Antibody substitutions against molybdopterin synthase sulfur carrier subunit

Target, the bacterial molybdopterin synthase sulfur carrier subunit: MTRVAFLIPAALRPLAEGRSRLHVDVPRGSPSLGEALDALWALYPGIRDRVLTEQGEVRPHVNVFVGTESSRWSGGLATPVPEGAEISILPAVSGG

Starting antibody Fv, with heavy and light chains each numbered sequentially: VH: QVQLQESGPGLVKPSETLSLTCTVSGFSITGYDWHWVRQAPGKGLEWLGVIDPSGAAAYNTPFTSRLTISVDTSKNQFSLKLSSVTAADTAVYYCARDDLRGDYHWGQGTLVTVSS VL: EIVLTQSPDFQSVTPKEKVTITCRASQSIEDDLHWYQQKPDQSPKLLIKHASELQSGIPSRFSGSGSGTDFTLTINSLEAEDAATYYCQQDDKDPFTFGQGTKLEIK

Structure prediction before any mutation:
Amino acid sequence: MTRVAFLIPAALRPLAEGRSRLHVDVPRGSPSLGEALDALWALYPGIRDRVLTEQGEVRPHVNVFVGTESSRWSGGLATPVPEGAEISILPAVSGG
Amino acid sequence: QVQLQESGPGLVKPSETLSLTCTVSGFSITGYDWHWVRQAPGKGLEWLGVIDPSGAAAYNTPFTSRLTISVDTSKNQFSLKLSSVTAADTAVYYCARDDLRGDYHWGQGTLVTVSS
Amino acid sequence: EIVLTQSPDFQSVTPKEKVTITCRASQSIEDDLHWYQQKPDQSPKLLIKHASELQSGIPSRFSGSGSGTDFTLTINSLEAEDAATYYCQQDDKDPFTFGQGTKLEIK
Repeated sequence: MTRVAFLIPAALRPLAEGRSRLHVDVPRGSPSLGEALDALWALYPGIRDRVLTEQGEVRPHVNVFVGTESSRWSGGLATPVPEGAEISILPAVSGG
Repeated sequence: QVQLQESGPGLVKPSETLSLTCTVSGFSITGYDWHWVRQAPGKGLEWLGVIDPSGAAAYNTPFTSRLTISVDTSKNQFSLKLSSVTAADTAVYYCARDDLRGDYHWGQGTLVTVSS
Repeated sequence: EIVLTQSPDFQSVTPKEKVTITCRASQSIEDDLHWYQQKPDQSPKLLIKHASELQSGIPSRFSGSGSGTDFTLTINSLEAEDAATYYCQQDDKDPFTFGQGTKLEIK
């Protein structure tokens, strides 16, 4: 089990019961970002489509950080996620 | 070392729209949430709303019909418009940067007086 | 909406004494509670984030504790410059809310 915190920006909070910070236990000892996100979708499935394409890739207008570093530069969904990591999701979507 | 500066008219007439801009210096507005908070003279702090760099906003319930928060990433600014103001809207208005980790950086605040 | 209730509203205190201010949340907010100090004509100043994390540059006489619904700000050995209004704030759930404030004066 690896315990992480997901930091939820304003745009996604309606899909997370209004919560800004979600503590999630990932059932892996050394998870990838993809595995940590799978644990998030298991709890809050509505967030998945805002972050991933139908092909399972992070949307071009979404940035996922592990700590303060963008995962785009550290291996994408393969980025390692240590115990106690703070993972933030910042969607760059236009309002409707 | 001030990175956030509120600006706009200090006096607004009743029934008109209060309009403020927060200018962010030294940092990009991407990667943060951005808040407006106000404080009426002698009163406590009141959260108005938040916007993210994509332009998605959320408002405190009493303000949903009157308040618009917007962002202009090209100018590194975000703004507040509060319509149909009354004397009850007289307050110091603060902008604040939210790093999503509980660390809020506040502007200096600007007093807006609603008076005939 | 999460209501934060501070106690006391006002306290007049002697320098060097210990001051305790409480904040109670209407539902659990885990540790997503922050303490601010505000002096007249100034913006709020973050003292403590996440219930107990003392911020850089804040004197060690300030401390925070608590989780869930009951939180405490403590000032050990009050100094004259600590005369201010103190606010708790939660960012666990939208809308973000503040306590009503606690004003400390020096006798």

All structures and binding effects described here come from computation, and none has been measured.

What do heavy G31F and S54N do to the starting design?

Result: Predicted binding is essentially unchanged, and the parent stays. Heavy Phe31 reaches target Phe65, and heavy Asn54 rests against target Val93, which serine only grazes. Losses elsewhere, including the salt bridge from heavy Asp33 to target Arg13, may offset this packing.

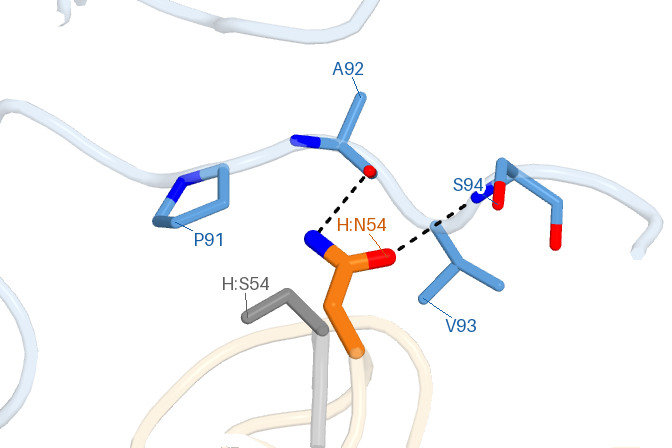
Heavy S54N near target Pro91 and Val93, with the old side chain gray, the new one orange and target residues blue. These views use one predicted model apiece and draw its polar contacts as dashes; the text counts only contacts that most of the models share.

How does heavy A58N, in CDR-H2, fare?

Result: It is predicted to improve binding, and this design becomes the parent. Alanine has no lasting contact, whereas asparagine hydrogen-bonds to the backbone of target Ala10. The reach of its polar amide probably explains the gain, although other contacts also shift.

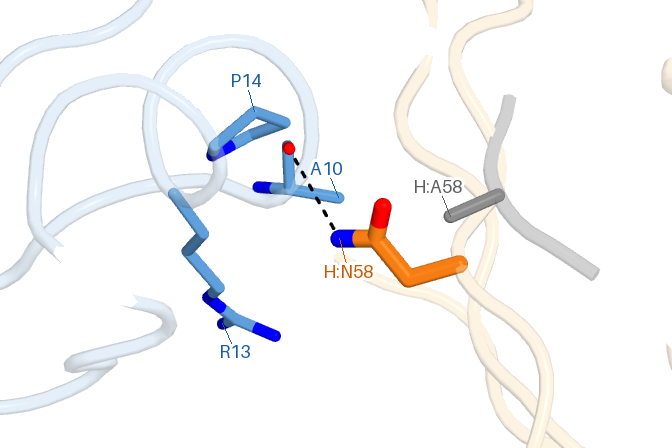
Heavy A58N beside target Ala10, Arg13 and Pro14.

What follows from heavy D52Y in the same loop?

Result: The substitution is computed to be strongly unfavorable. Heavy Asp52 sits against target Ala10 and hydrogen-bonds to the backbone of target Ala11. A bulky ring may not fit there, but the variant cannot be placed reliably, so its contacts are unknown.

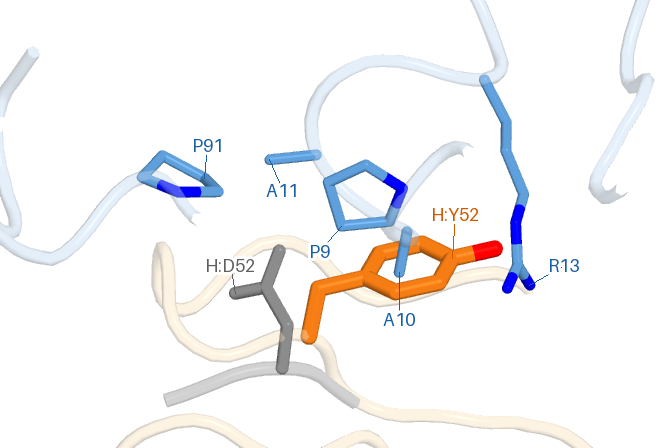
Heavy D52Y laid onto the parent's pose, near target Ala10 and Ala11.

Does heavy D33E, in CDR-H1, make a difference?

Result: The change is computed to be favorable and is carried forward. Glutamate keeps the salt bridge to target Arg13 and adds a hydrogen bond to the backbone of target Ala10. Its extra methylene plausibly lets the carboxylate serve both partners.

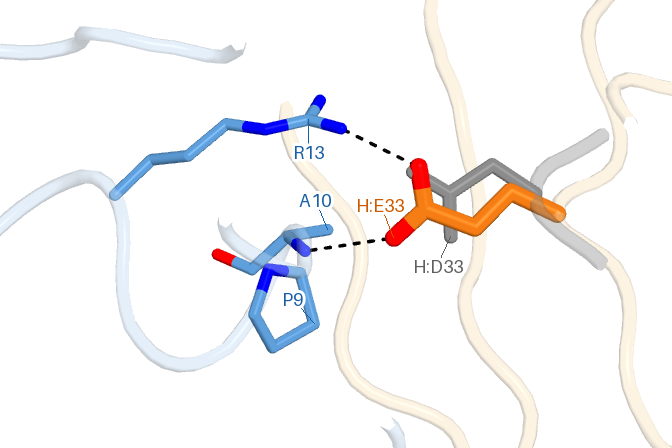
Heavy D33E with target Pro9, Ala10 and Arg13.

What happens when light D32Q and H50Y are combined?

Result: Together they are predicted to impair binding severely. In CDR-L1, glutamine hydrogen-bonds to target Ser20 but gives up aspartate's salt bridge to target Arg21 and hydrogen bond to target His23. In CDR-L2, tyrosine preserves histidine's contacts with target Arg21. The lost charge is a plausible cause, though neither substitution is tested alone.

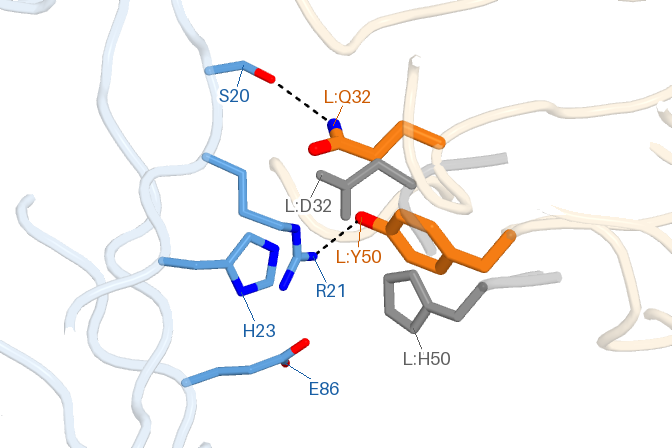
Light D32Q and H50Y around target Ser20, Arg21 and His23.

How does CDR-L3 respond to light K93Y?

Result: Predicted binding falls sharply. Lysine lies along target Gly18 and Arg19, while tyrosine keeps only the latter contact. Heavy Asp52 also loses its hold on target Ala10 and Ala11, suggesting that the ring disturbs how the whole antibody sits.

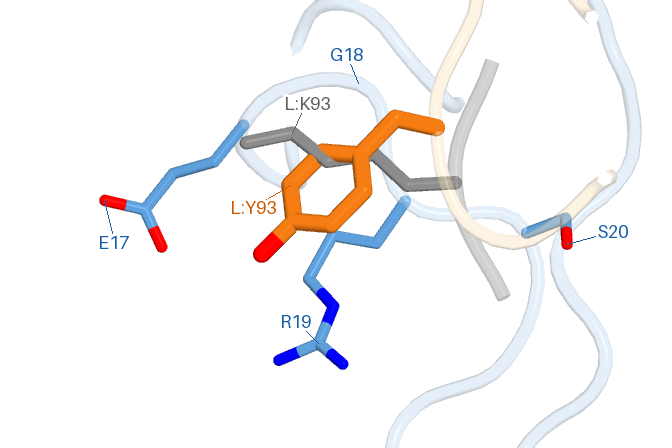
Light K93Y beside target Gly18 and Arg19.

What about the neighboring substitution, light D92I?

Result: It is computed to be neutral and is not kept. Isoleucine trades a salt bridge with target Arg19 for packing against it, while the main-chain hydrogen bonds to target Ser20 and Arg21 persist. This position seems to work mainly through its backbone.

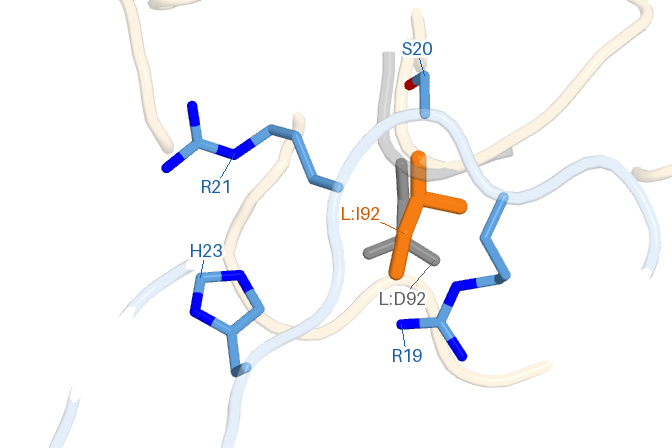
Light D92I with target Arg19, Ser20 and Arg21.

What is the effect of heavy N58Y?

Result: Tyrosine is computed to be highly unfavorable. The hydrogen bond to the backbone of target Ala10 disappears, and no stable contact replaces it. The site appears to suit a compact amide much better than a large ring.

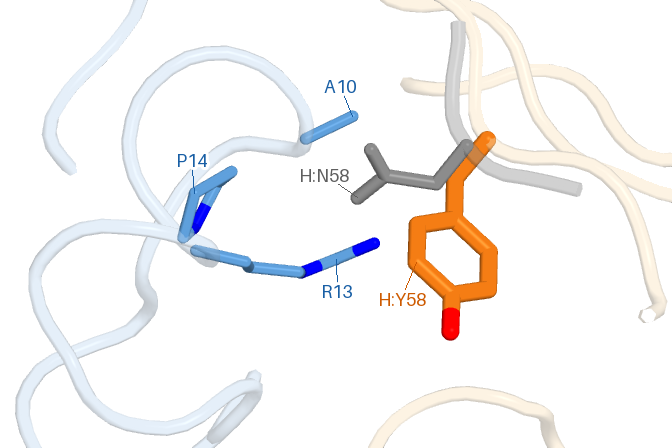
Heavy N58Y near target Ala10, Arg13 and Pro14.

Does removing a hydroxyl with heavy Y32F matter?

Result: Predicted binding hardly moves, and the parent is retained. Either ring in this CDR-H1 position only brushes target Leu90, so the hydroxyl seems to contribute little.

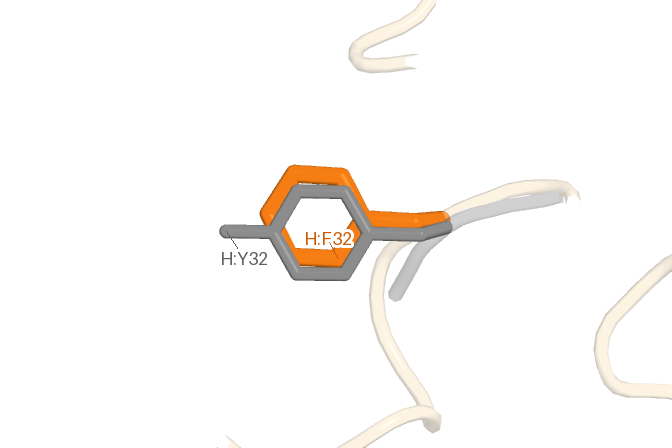
Heavy Y32F, with no target residue near enough to draw.

How does a design with heavy E33V and light D32Y compare?

Result: This pair is predicted to impair binding. Valine cannot make glutamate's bonds to target Ala10 and Arg13. Light Tyr32 still hydrogen-bonds to target His23 and engages target Arg21, but without a salt bridge. Each substitution removes an acid facing an arginine, and either or both may be responsible.

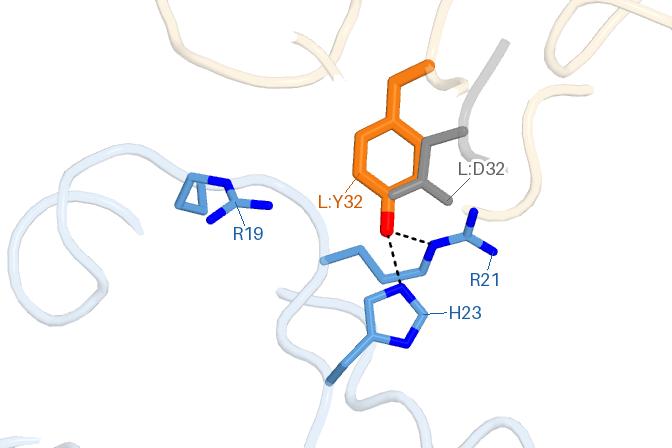
Light D32Y with target Arg19, Arg21 and His23.

What if heavy Y32I replaces the ring with a branched side chain?

Result: No appreciable change in binding is predicted, so tyrosine stays. The faint contact with target Leu90 vanishes, while heavy Leu100 picks up target Phe65. Heavy position 32 again looks peripheral.

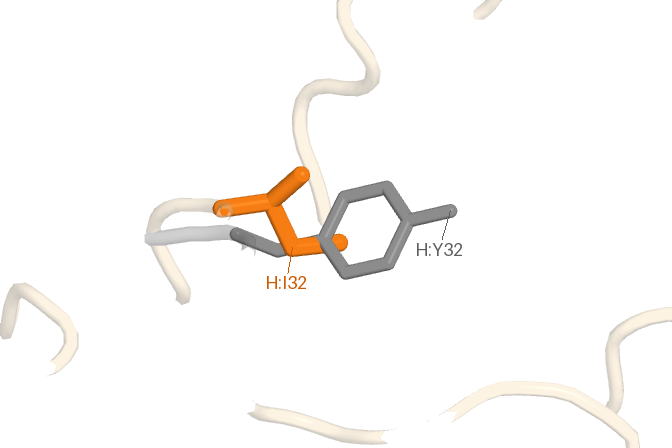
Heavy Y32I, with no target residue within drawing range.

What comes of pairing heavy E33L with D52M?

Result: The combination is computed to be very unfavorable. In the parent, these acids bond to the backbone of target Ala10 and Ala11, and heavy Glu33 pairs with target Arg13. Hydrophobic side chains presumably cannot fill those roles, though the variant has no dependable modelled pose to confirm this.

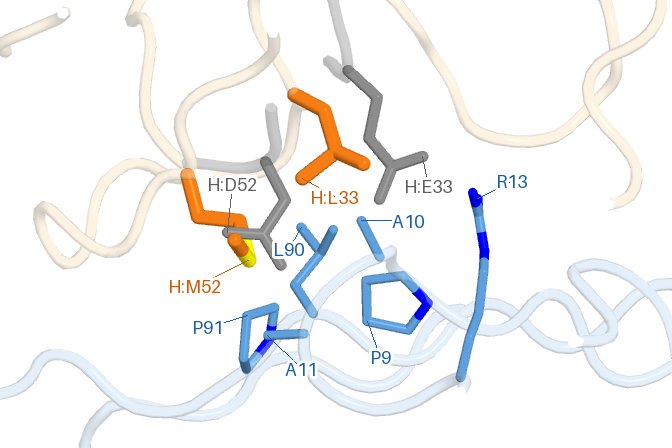
Heavy E33L and D52M near target Ala10, Ala11 and Arg13.

How do heavy N58E and light E30H perform together?

Result: They are predicted to impair binding greatly. Heavy Glu58 touches target Ala10 without asparagine's hydrogen bond, perhaps because a carboxylate cannot donate one. In CDR-L1, light His30 stays against target His23 but loses the salt bridge to target Arg3. This design does not separate the two effects.

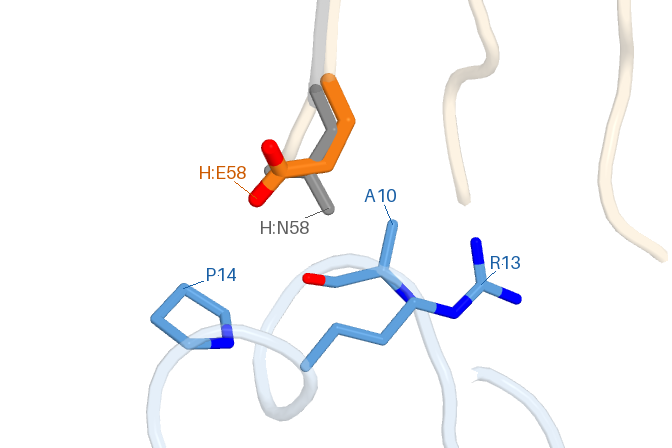
Heavy N58E beside target Ala10, Arg13 and Pro14.

What do heavy D98G and light D92N bring?

Result: The pair is predicted to improve binding, and both enter the parent. Light Asn92 gives up the salt bridge to target Arg19, keeps its main-chain bonds to target Ser20 and Arg21, and bonds further to that serine. Heavy position 98, in CDR-H3, has no persistent contact before or after, but nearby heavy Leu100 gains contacts with target Ser20 and Arg21. Glycine may let the loop settle differently, although the credit cannot be assigned to either substitution.

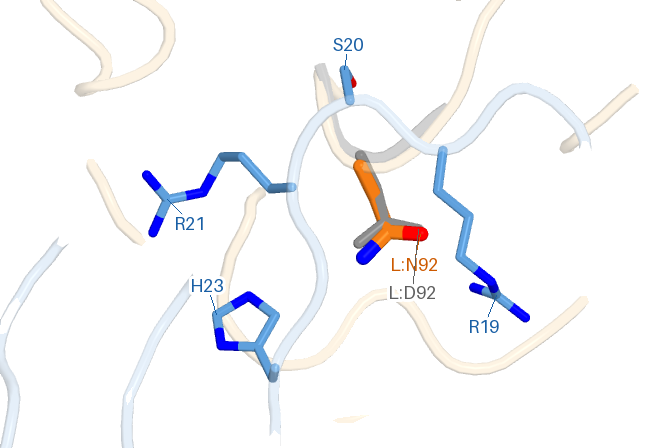
Light D92N with target Arg19, Ser20 and Arg21.

What does heavy R101S do in CDR-H3?

Result: It is computed to be unfavorable. Arginine forms a salt bridge with target Glu86, lies against target Leu7 and hydrogen-bonds to the backbone of target Gly67. Serine only skims target Glu86, and is probably too short, as well as uncharged, to take over.

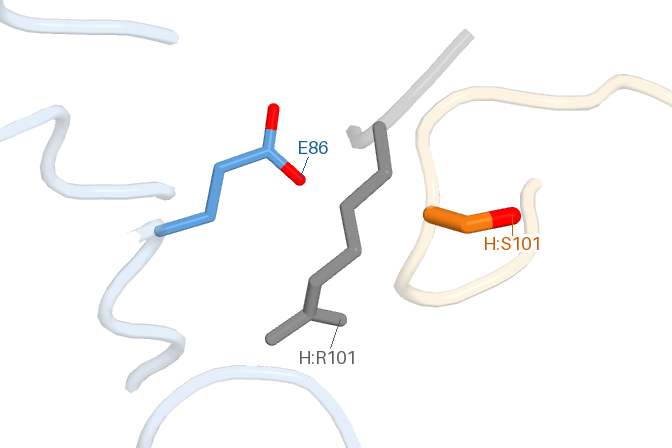
Heavy R101S near target Glu86, with the parent laid onto the new pose.

How are heavy L100Y and light H50W received?

Result: A large loss of binding is predicted. Heavy Tyr100 keeps target Leu7 but exchanges leucine's contacts with target Arg13, Ser20 and Arg21 for target Pro9 and Leu90. Light Trp50 rests on target Arg21 as histidine does. The added bulk at either position may spoil the fit.

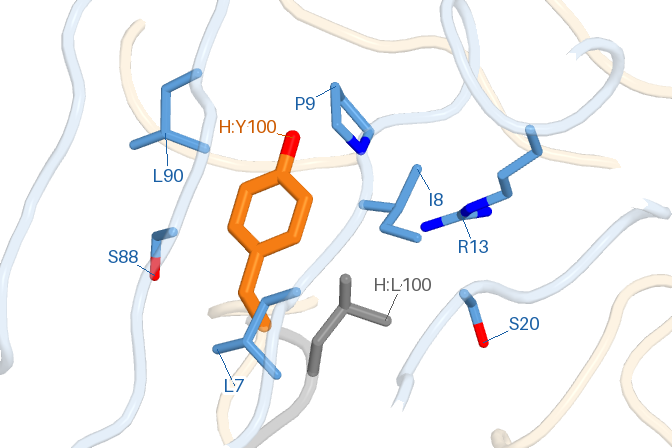
Heavy L100Y among target Leu7, Pro9, Arg13, Ser20 and Leu90.

Does light E30Y alter the picture?

Result: The computed effect is negligible, and the parent stands. Tyrosine keeps the packing against target His23 and loses the salt bridge to target Arg3, which suggests that this bridge is dispensable.

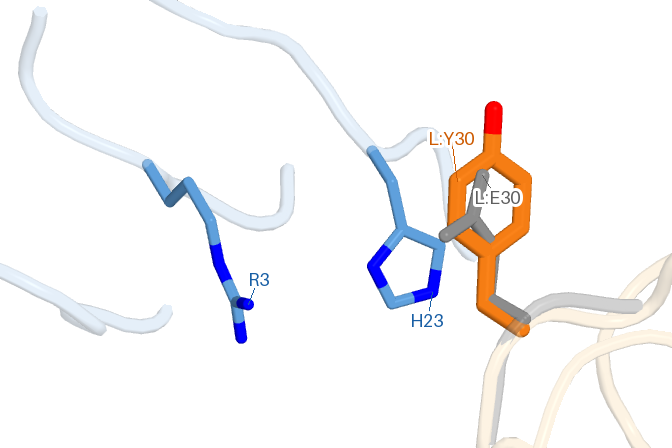
Light E30Y with target Arg3 and His23.

The best design carries heavy D33E, A58N and D98G with light D92N, and is predicted to bind far better than the start, with a confidently modelled interface: VH: QVQLQESGPGLVKPSETLSLTCTVSGFSITGYEWHWVRQAPGKGLEWLGVIDPSGAANYNTPFTSRLTISVDTSKNQFSLKLSSVTAADTAVYYCARGDLRGDYHWGQGTLVTVSS VL: EIVLTQSPDFQSVTPKEKVTITCRASQSIEDDLHWYQQKPDQSPKLLIKHASELQSGIPSRFSGSGSGTDFTLTINSLEAEDAATYYCQQDNKDPFTFGQGTKLEIK

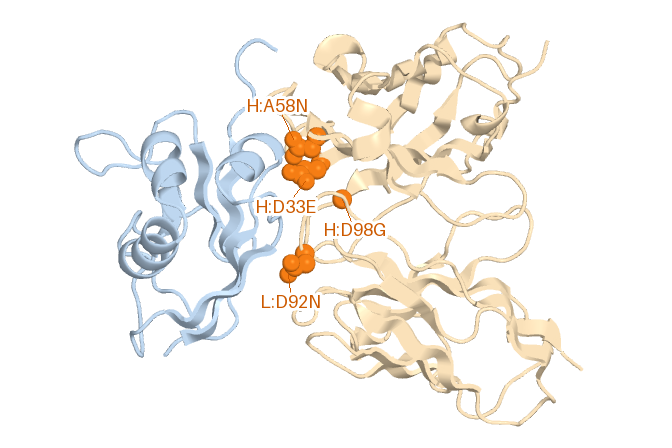
The final complex, with the target pale blue, the antibody pale orange and side chains that differ from the start as orange spheres.

The predictions favor compact polar groups around target Ala10, Ala11 and Arg13: glutamate at heavy 33, aspartate at heavy 52 and asparagine at heavy 58, all bonding to the target backbone. In CDR-H3 they favor a long, positive arginine at heavy 101 facing target Glu86. Evidence from paired substitutions also supports leucine at heavy 100 and glycine at heavy 98.

Along target Gly18 to His23, the predictions favor lysine at light 93 and, again from pairs, aspartate at light 32 opposite target Arg21, histidine at light 50 and asparagine at light 92, where backbone bonding seems to matter more than charge. Light Asp94 also pairs with target Arg13 in the model, but is never varied. Heavy 32 and light 30 each tolerate the single substitutions tried. The changes to avoid are tyrosine at heavy 52, heavy 58 or light 93, a short serine at heavy 101 and, less certainly, removal of the acids facing target Arg13 and Arg21 or larger rings at heavy 100 and light 50.